Student: The target is a Nudix hydrolase domain-containing protein from Bacilli. Where does our 94-residue minibinder sit on it?

Target: MNPRANALGIVIRNTQILVEEQWGKHSQGTGTYYRPIGGTTEFGEYSQDTVVREFLEEIGAEIKVKQYLKCIENIFSIDENIGHEITQVYAVQFVDPDLYEVEQFQVTEQDKITIAKWISISEFINGERFLYPNGLTELLTLINLESGE

Starting binder: SLLKELEELLQQDQTVDNLKKIIKVAKKLLEETRAELKADPNDIDIIIKAILTASVIEDATRQINERTGTSTTTDSGGDGASAIAYLAAWNRRQ

The predicted pose of the binder on its target:
Amino acid sequence: MNPRANALGIVIRNTQILVEEQWGKHSQGTGTYYRPIGGTTEFGEYSQDTVVREFLEEIGAEIKVKQYLKCIENIFSIDENIGHEITQVYAVQFVDPDLYEVEQFQVTEQDKITIAKWISISEFINGERFLYPNGLTELLTLINLESGE
Amino acid sequence: SLLKELEELLQQDQTVDNLKKIIKVAKKLLEETRAELKADPNDIDIIIKAILTASVIEDATRQINERTGTSTTTDSGGDGASAIAYLAAWNRRQ
Repeated sequence: MNPRANALGIVIRNTQILVEEQWGKHSQGTGTYYRPIGGTTEFGEYSQDTVVREFLEEIGAEIKVKQYLKCIENIFSIDENIGHEITQVYAVQFVDPDLYEVEQFQVTEQDKITIAKWISISEFINGERFLYPNGLTELLTLINLESGE
Repeated sequence: SLLKELEELLQQDQTVDNLKKIIKVAKKLLEETRAELKADPNDIDIIIKAILTASVIEDATRQINERTGTSTTTDSGGDGASAIAYLAAWNRRQ
């Protein structure tokens, strides 16, 4: 059993982040949770190429990778099973600026169809919505512009 | 500029005193960057700057803790230079 090599892209619009809405079991319970667009890095693939490939495959969007931000490592337990993820986080931009005007994206992952949408970063910071992987909300607190009380 | 000041500190020996100076300057830079972001909240370049500046603070704090015995980490991979180097390189590309 190996850690899952993962990569994801942060797209920002007016203090909102583009995230995929998912339903299921997660570390805080069962229900709705969110993840940025991304996925597993394939053998022989650089993680920045993972992010570009996943955006194209999942929502049909061409992106430009602006900057590597950080690595987030997670070791967690769900129903006594150990999960281990190593996630590379990139700041990315849509090549087509009209995509910033799209309110929802249909996400295709193998045989599943879900929705990606723009969610206010403050909703994650305030705990109103669950953002994964763990550690990503802390990264986003650096750019939260509300009074930091 | 505060970024030039950080680069100059990088060129010096990374003593606890120097790391404290790095944190002080980086915190001030982060405050300025958050103000810039408030004026232009969807500018990805300002967001990148904020995140990289925060990484400098985290890395310098970790190194101080390691040297003063307040941390149990054995990772000596961080000499603090990489975080400042990332920020400086990013700024030059702008």

Tutor: Across several strands, nearby loops and the helix near the target's C-terminus. Every structure, gain, loss and tie here is a computational estimate, not a measurement.

Student: Each round mutates the running best, initially the starting binder. Its Ile51, in helix 3, contacts target Leu69, Leu139, Leu142 and Ile143. Would you expect I51E to destabilise the complex?

Tutor: Yes, likely severely. No reliable pose emerges, probably because burying a charge among hydrophobic residues is costly.

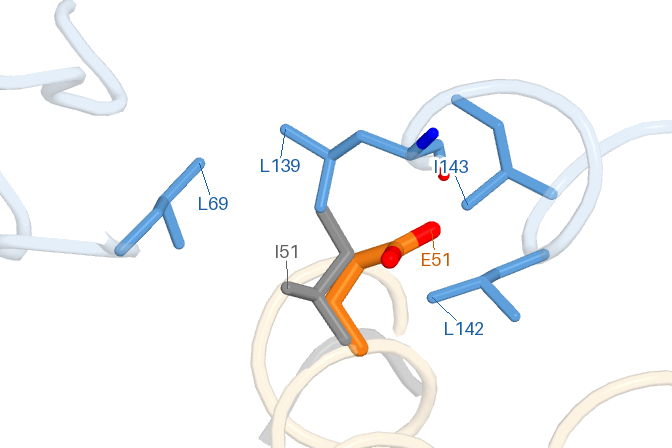
I51E overlaid on the earlier pose, old side chain gray and new orange, with target Leu69, Leu139, Leu142 and Ile143 blue. Only one of the repeated predictions is pictured each time, with dashes for its possible hydrogen bonds; the text counts only contacts that most of the models share.

Student: Binder Arg34 hydrogen-bonds to target Leu142's backbone, and binder Lys38 grazes target Leu145. Binder Ile47 contacts target Ile12 and Ile143, and binder Ile48 target Gln67 and Ala91. Should R34K/K38H/I47T/I48R keep, gain or lose binding?

Tutor: Likely lose it heavily, with no dependable pose. Making two hydrophobic contacts polar may hurt, but no single mutation can be blamed.

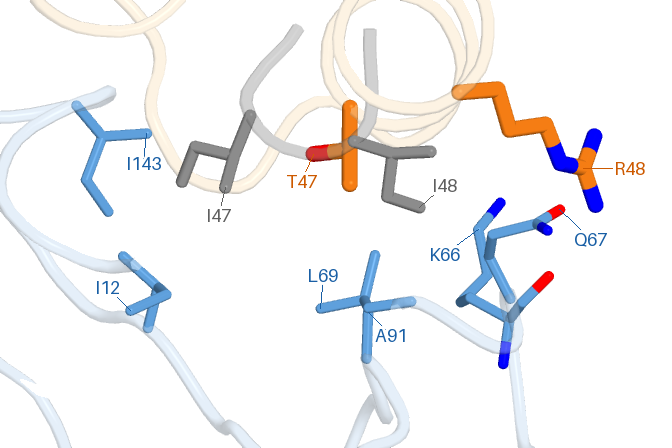
I47T/I48R overlaid on the earlier pose, near target Ile12, Gln67, Ala91 and Ile143.

Student: Binder Leu52 rests against target Gln67. True or false: L52I would outperform the running best.

Tutor: False, it is predicted to fall far behind. Its placement becomes uncertain, suggesting that shape matters here beyond hydrophobicity.

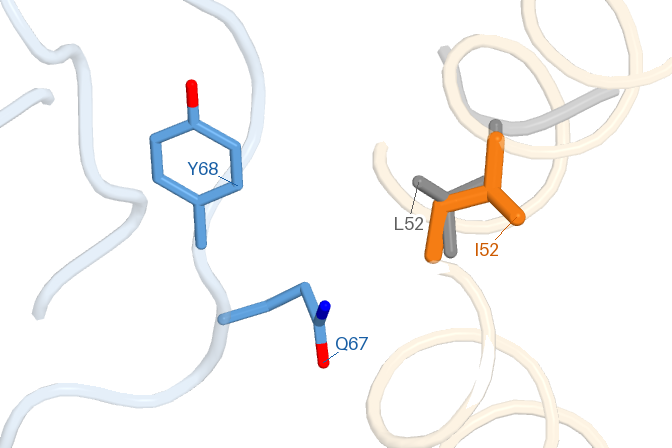
L52I near target Gln67 and Tyr68.

Student: Binder Glu58 only brushes target Lys70. Would E58L destabilise the complex?

Tutor: No, the complex is likely stabilised, and E58L carries forward. Leucine meets target Glu138, Leu139 and Leu142, plausibly extending the hydrophobic interface, while binder Asp59 gains a salt bridge to target Lys70.

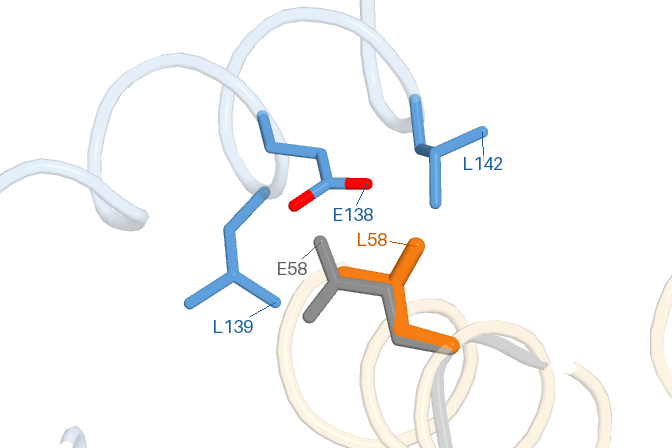
E58L near target Glu138, Leu139 and Leu142, with the old binder overlaid on the new pose.

Student: Binder Ile47 now contacts target Ile12. Is I47F expected to keep, gain or lose binding?

Tutor: Likely gain, so it joins the running best. The ring reaches target Ile10, Ile12, Leu140 and Ile143, apparently filling a hydrophobic pocket more fully.

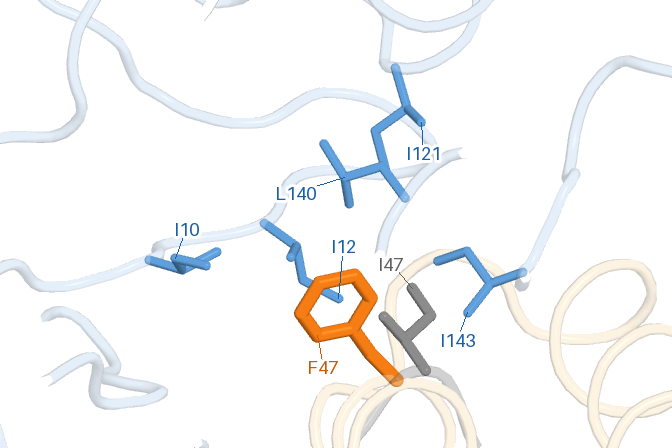
I47F among target Ile10, Ile12, Ile121, Leu140 and Ile143.

Student: Binder Tyr86, in helix 4, leans on target Tyr68. True or false: Y86Q would bind better.

Tutor: False, a tie is predicted, so tyrosine stays. Glutamine keeps that contact and hydrogen-bonds to target Leu69's backbone, perhaps offsetting the lost ring.

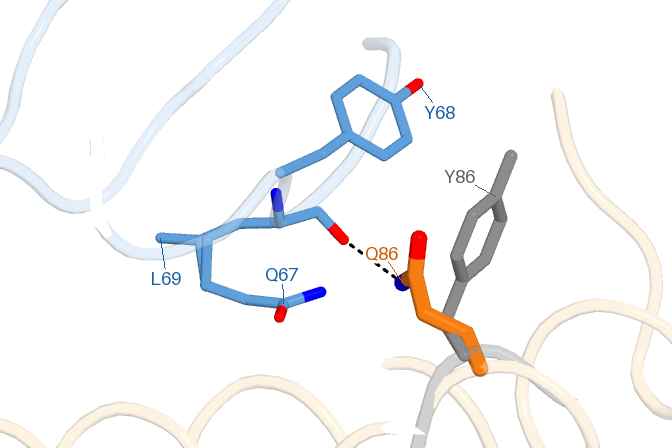
Y86Q near target Gln67, Tyr68 and Leu69.

Student: Binder Ser55 hydrogen-bonds to target Lys70. Would S55Q destabilise the complex?

Tutor: Yes, it likely would. Glutamine bonds to target Leu69's backbone instead, while binder Ile48 and Leu52 lose contact with that residue. The longer side chain may disturb neighbouring packing.

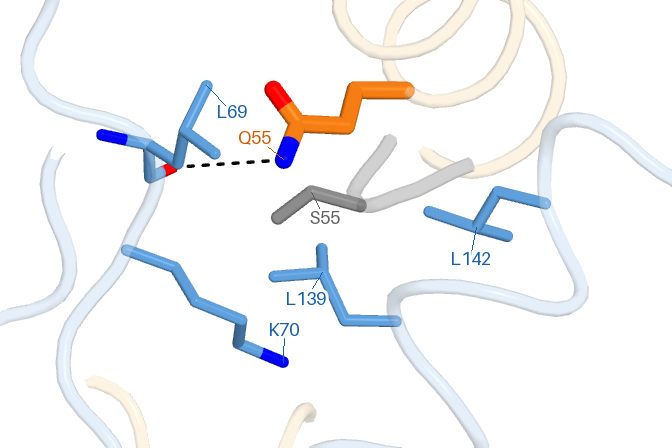
S55Q near target Leu69, Lys70, Leu139 and Leu142.

Student: Binder Asp59 pairs with target Lys70. Should D59K keep, gain or lose binding?

Tutor: Likely lose. The new lysine finds no lasting partner, presumably because a positive side chain cannot replace that salt bridge.

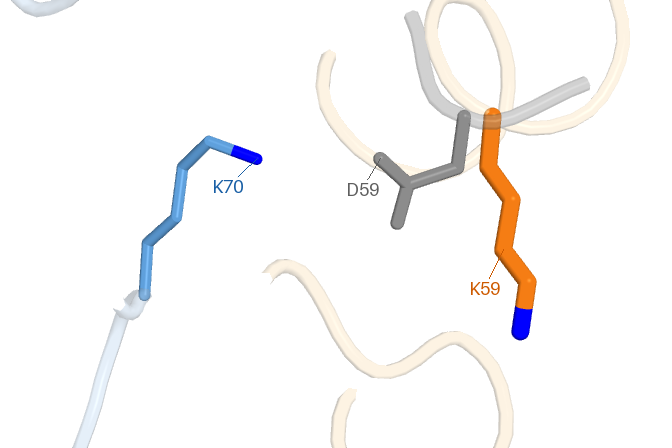
D59K near target Lys70.

Student: Binder Ser76, in a loop, skims target Glu73. True or false: S76N would outperform the running best.

Tutor: False, they would likely tie, so serine stays. Asparagine only brushes target Lys70 through Glu73, probably too lightly to matter.

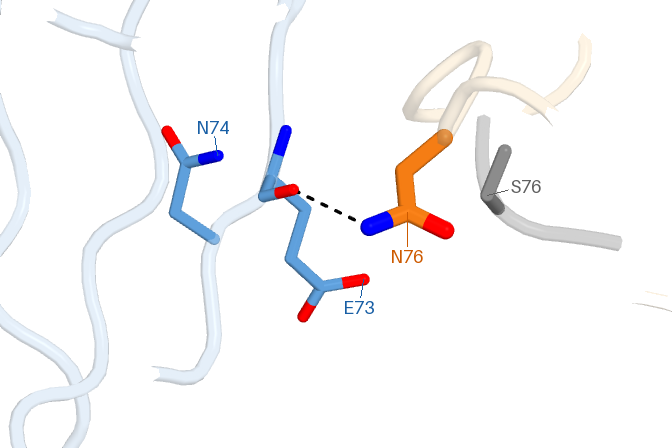
S76N near target Glu73 and Asn74.

Student: Binder Arg34, in helix 2, hydrogen-bonds to the backbones of target Leu142 and Ile143 and lies against the latter. Would R34Y destabilise the complex?

Tutor: Yes, likely by a lot. Tyrosine still touches target Ile143, but both bonds vanish and the binder shifts. A flexible, positive donor probably suits this helix end better.

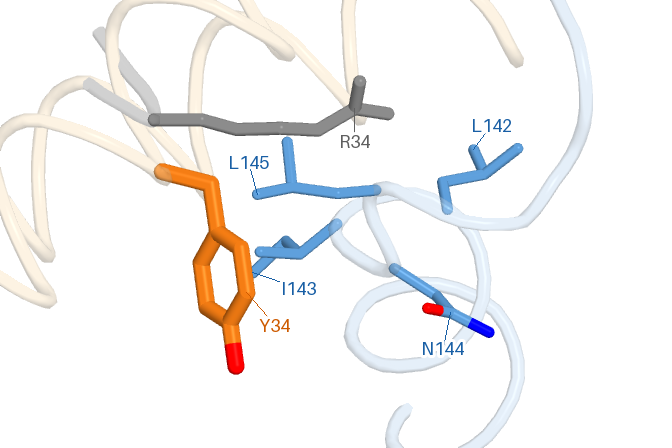
R34Y near target Leu142, Ile143, Asn144 and Leu145.

Student: Binder Ala54 sits against target Leu142. Should A54Y keep, gain or lose binding?

Tutor: Likely lose a great deal. Tyrosine retains that contact, but binder Ile51, Leu52 and Ser55 each lose an interaction, suggesting that the ring crowds the interface.

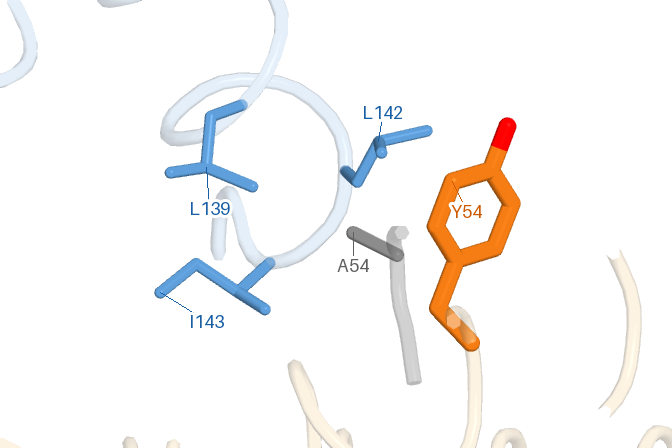
A54Y near target Leu139, Leu142 and Ile143.

Student: Binder Leu52 now touches target Gln67 and Leu69. True or false: L52R would bind better.

Tutor: False, it is expected to do far worse. No credible pose appears, and a long, charged side chain probably fits poorly against target Leu69.

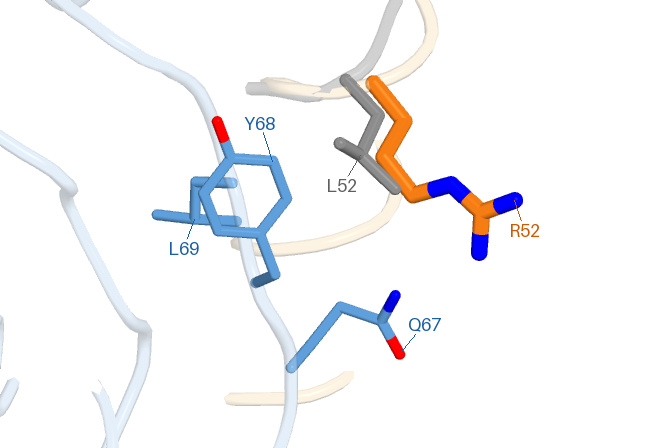
L52R near target Gln67, Tyr68 and Leu69.

Student: Binder Asp43, in a loop, hardly reaches target Ile12. Would D43E destabilise the complex?

Tutor: No, stability likely stays the same, and aspartate remains. Glutamate is equally peripheral, so its extra length seems unimportant.

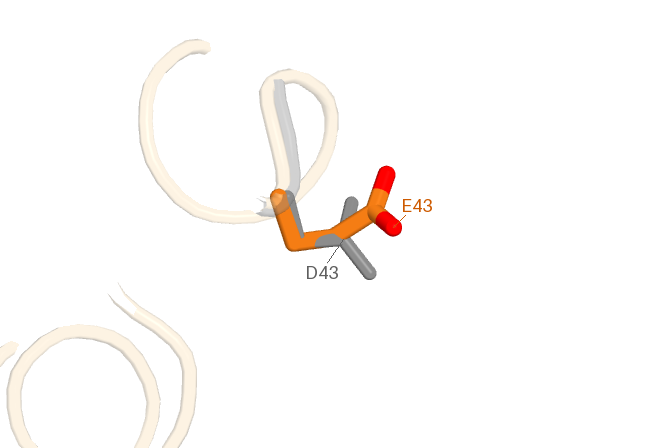
D43E on the binder.

Student: And D59E, at the binder aspartate paired with target Lys70: keep, gain or lose?

Tutor: Likely lose binding, and sharply. Glutamate makes no stable contact, and target Lys70 pairs with binder Asp79 instead, dropping its bond to binder Ser55. Reach appears to matter as well as charge.

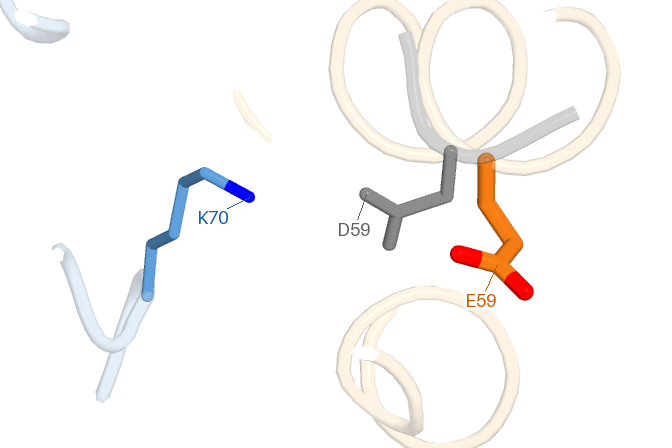
D59E near target Lys70.

Student: R34L/I48L/L52V/D59V changes the binder's arginine bonded to target Leu142 and Ile143, its isoleucine and leucine around target Gln67 and Leu69, and its aspartate paired with target Lys70. True or false: it would outperform the running best.

Tutor: False, it would likely trail badly, with no trustworthy pose. Removing hydrogen bonds and a salt bridge may contribute, but the effects cannot be separated.

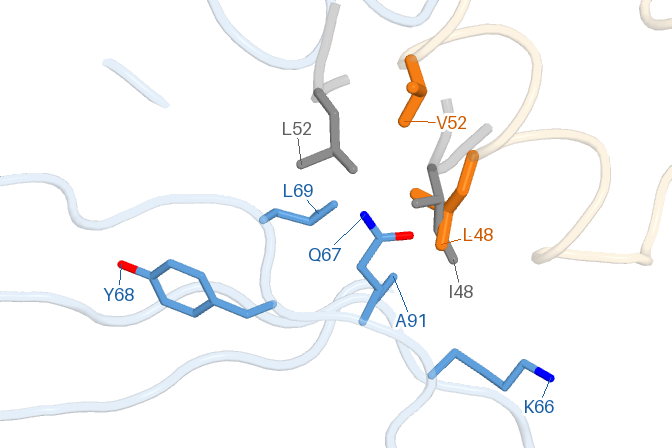
I48L/L52V near target Lys66, Gln67, Leu69 and Ala91.

Student: Would L52T, replacing the leucine against target Gln67 and Leu69, destabilise the complex?

Tutor: Yes, likely severely. Threonine holds no consistent contact and the binder moves. Together with isoleucine and arginine, this suggests a need for leucine's particular hydrophobic shape.

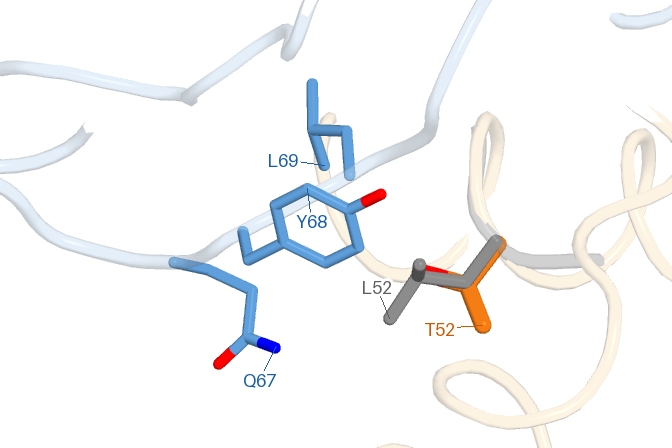
L52T near target Gln67, Tyr68 and Leu69.

Student: Consider R34K/I51L/Y86Q/W90F. The arginine bonds to target Leu142 and Ile143, and the isoleucine contacts target Leu69, Leu139 and Ile143. The tyrosine and tryptophan touch target Tyr68 and Gln67, respectively. Keep, gain or lose?

Tutor: Likely gain binding, and all four carry forward. Lysine bonds to target Asn144's backbone and lies along target Ile143 and Leu145. Glutamine adds a hydrogen bond to target Gln67, while leucine and phenylalanine preserve their predecessors' contacts. Binder Asp75 also gains a backbone bond with target Glu73. The new bonds may help, but this round credits no mutation alone.

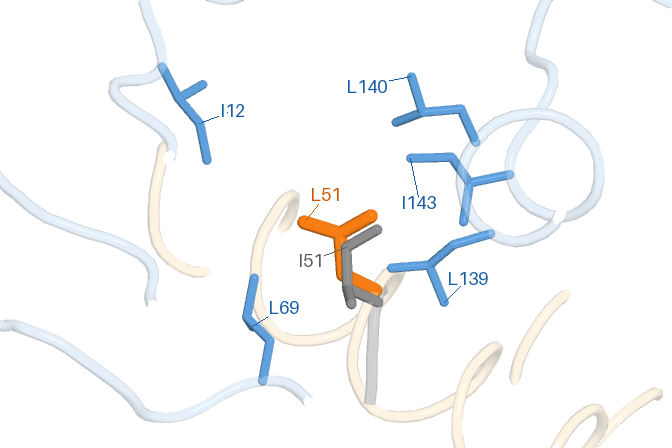
I51L among target Ile12, Leu69, Leu139, Leu140 and Ile143.

Student: Binder Gln86 bonds to target Gln67 and touches target Tyr68. True or false: Q86Y would bind better.

Tutor: False, a large loss is predicted. Tyrosine finds no lasting contact, the binder shifts, and its Asp75 loses the bond to target Glu73. Since tyrosine and glutamine tied earlier, glutamine's value seems to depend on the accompanying mutations.

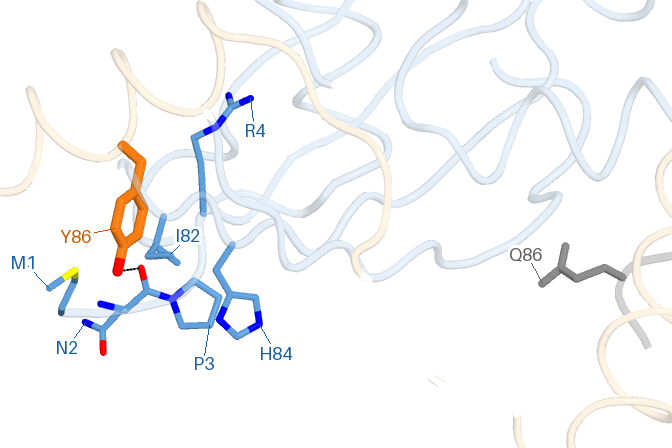
Q86Y with target Met1, Asn2, Pro3, Arg4, Ile82 and His84, the old binder overlaid on the new pose.

Student: Which design is best overall?

Tutor: R34K/I47F/I51L/E58L/Y86Q/W90F, predicted to bind far better than the start, with a confidently modelled interface.

Its sequence: SLLKELEELLQQDQTVDNLKKIIKVAKKLLEETKAELKADPNDIDIFIKALLTASVILDATRQINERTGTSTTTDSGGDGASAIAQLAAFNRRQ

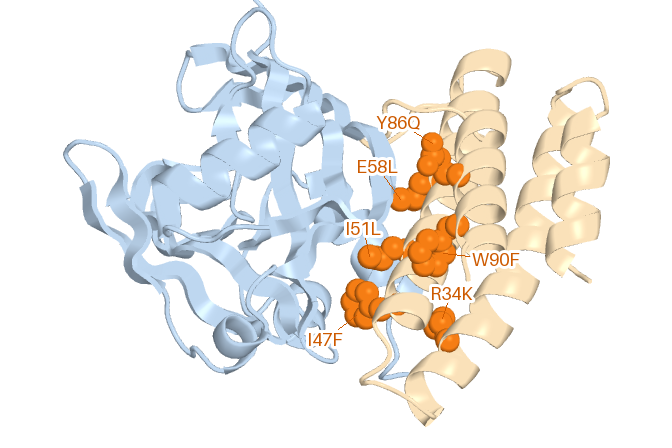
The final complex, target pale blue and binder pale orange, with side chains that differ from the start as orange spheres.

Student: What does this target want from a binder?

Tutor: The predictions favor a hydrophobic face on binder helix 3: Phe47 by target Ile12 and Ile143, leucine or isoleucine at 51, Leu52 against target Gln67 and Leu69, and Leu58 against target Leu139 and Leu142. Between them, binder Ala54 and Ser55 seem best left small.

Around that face, they favor binder Asp59 for target Lys70, arginine or lysine at binder position 34 for the target's helix end, and, in the final combination, binder Gln86 for target Gln67. They disfavor charge at binder positions 51 and 52, branching near the backbone at 52, tyrosine at 34 or 54, and lengthening or reversing the charge of the aspartate at 59.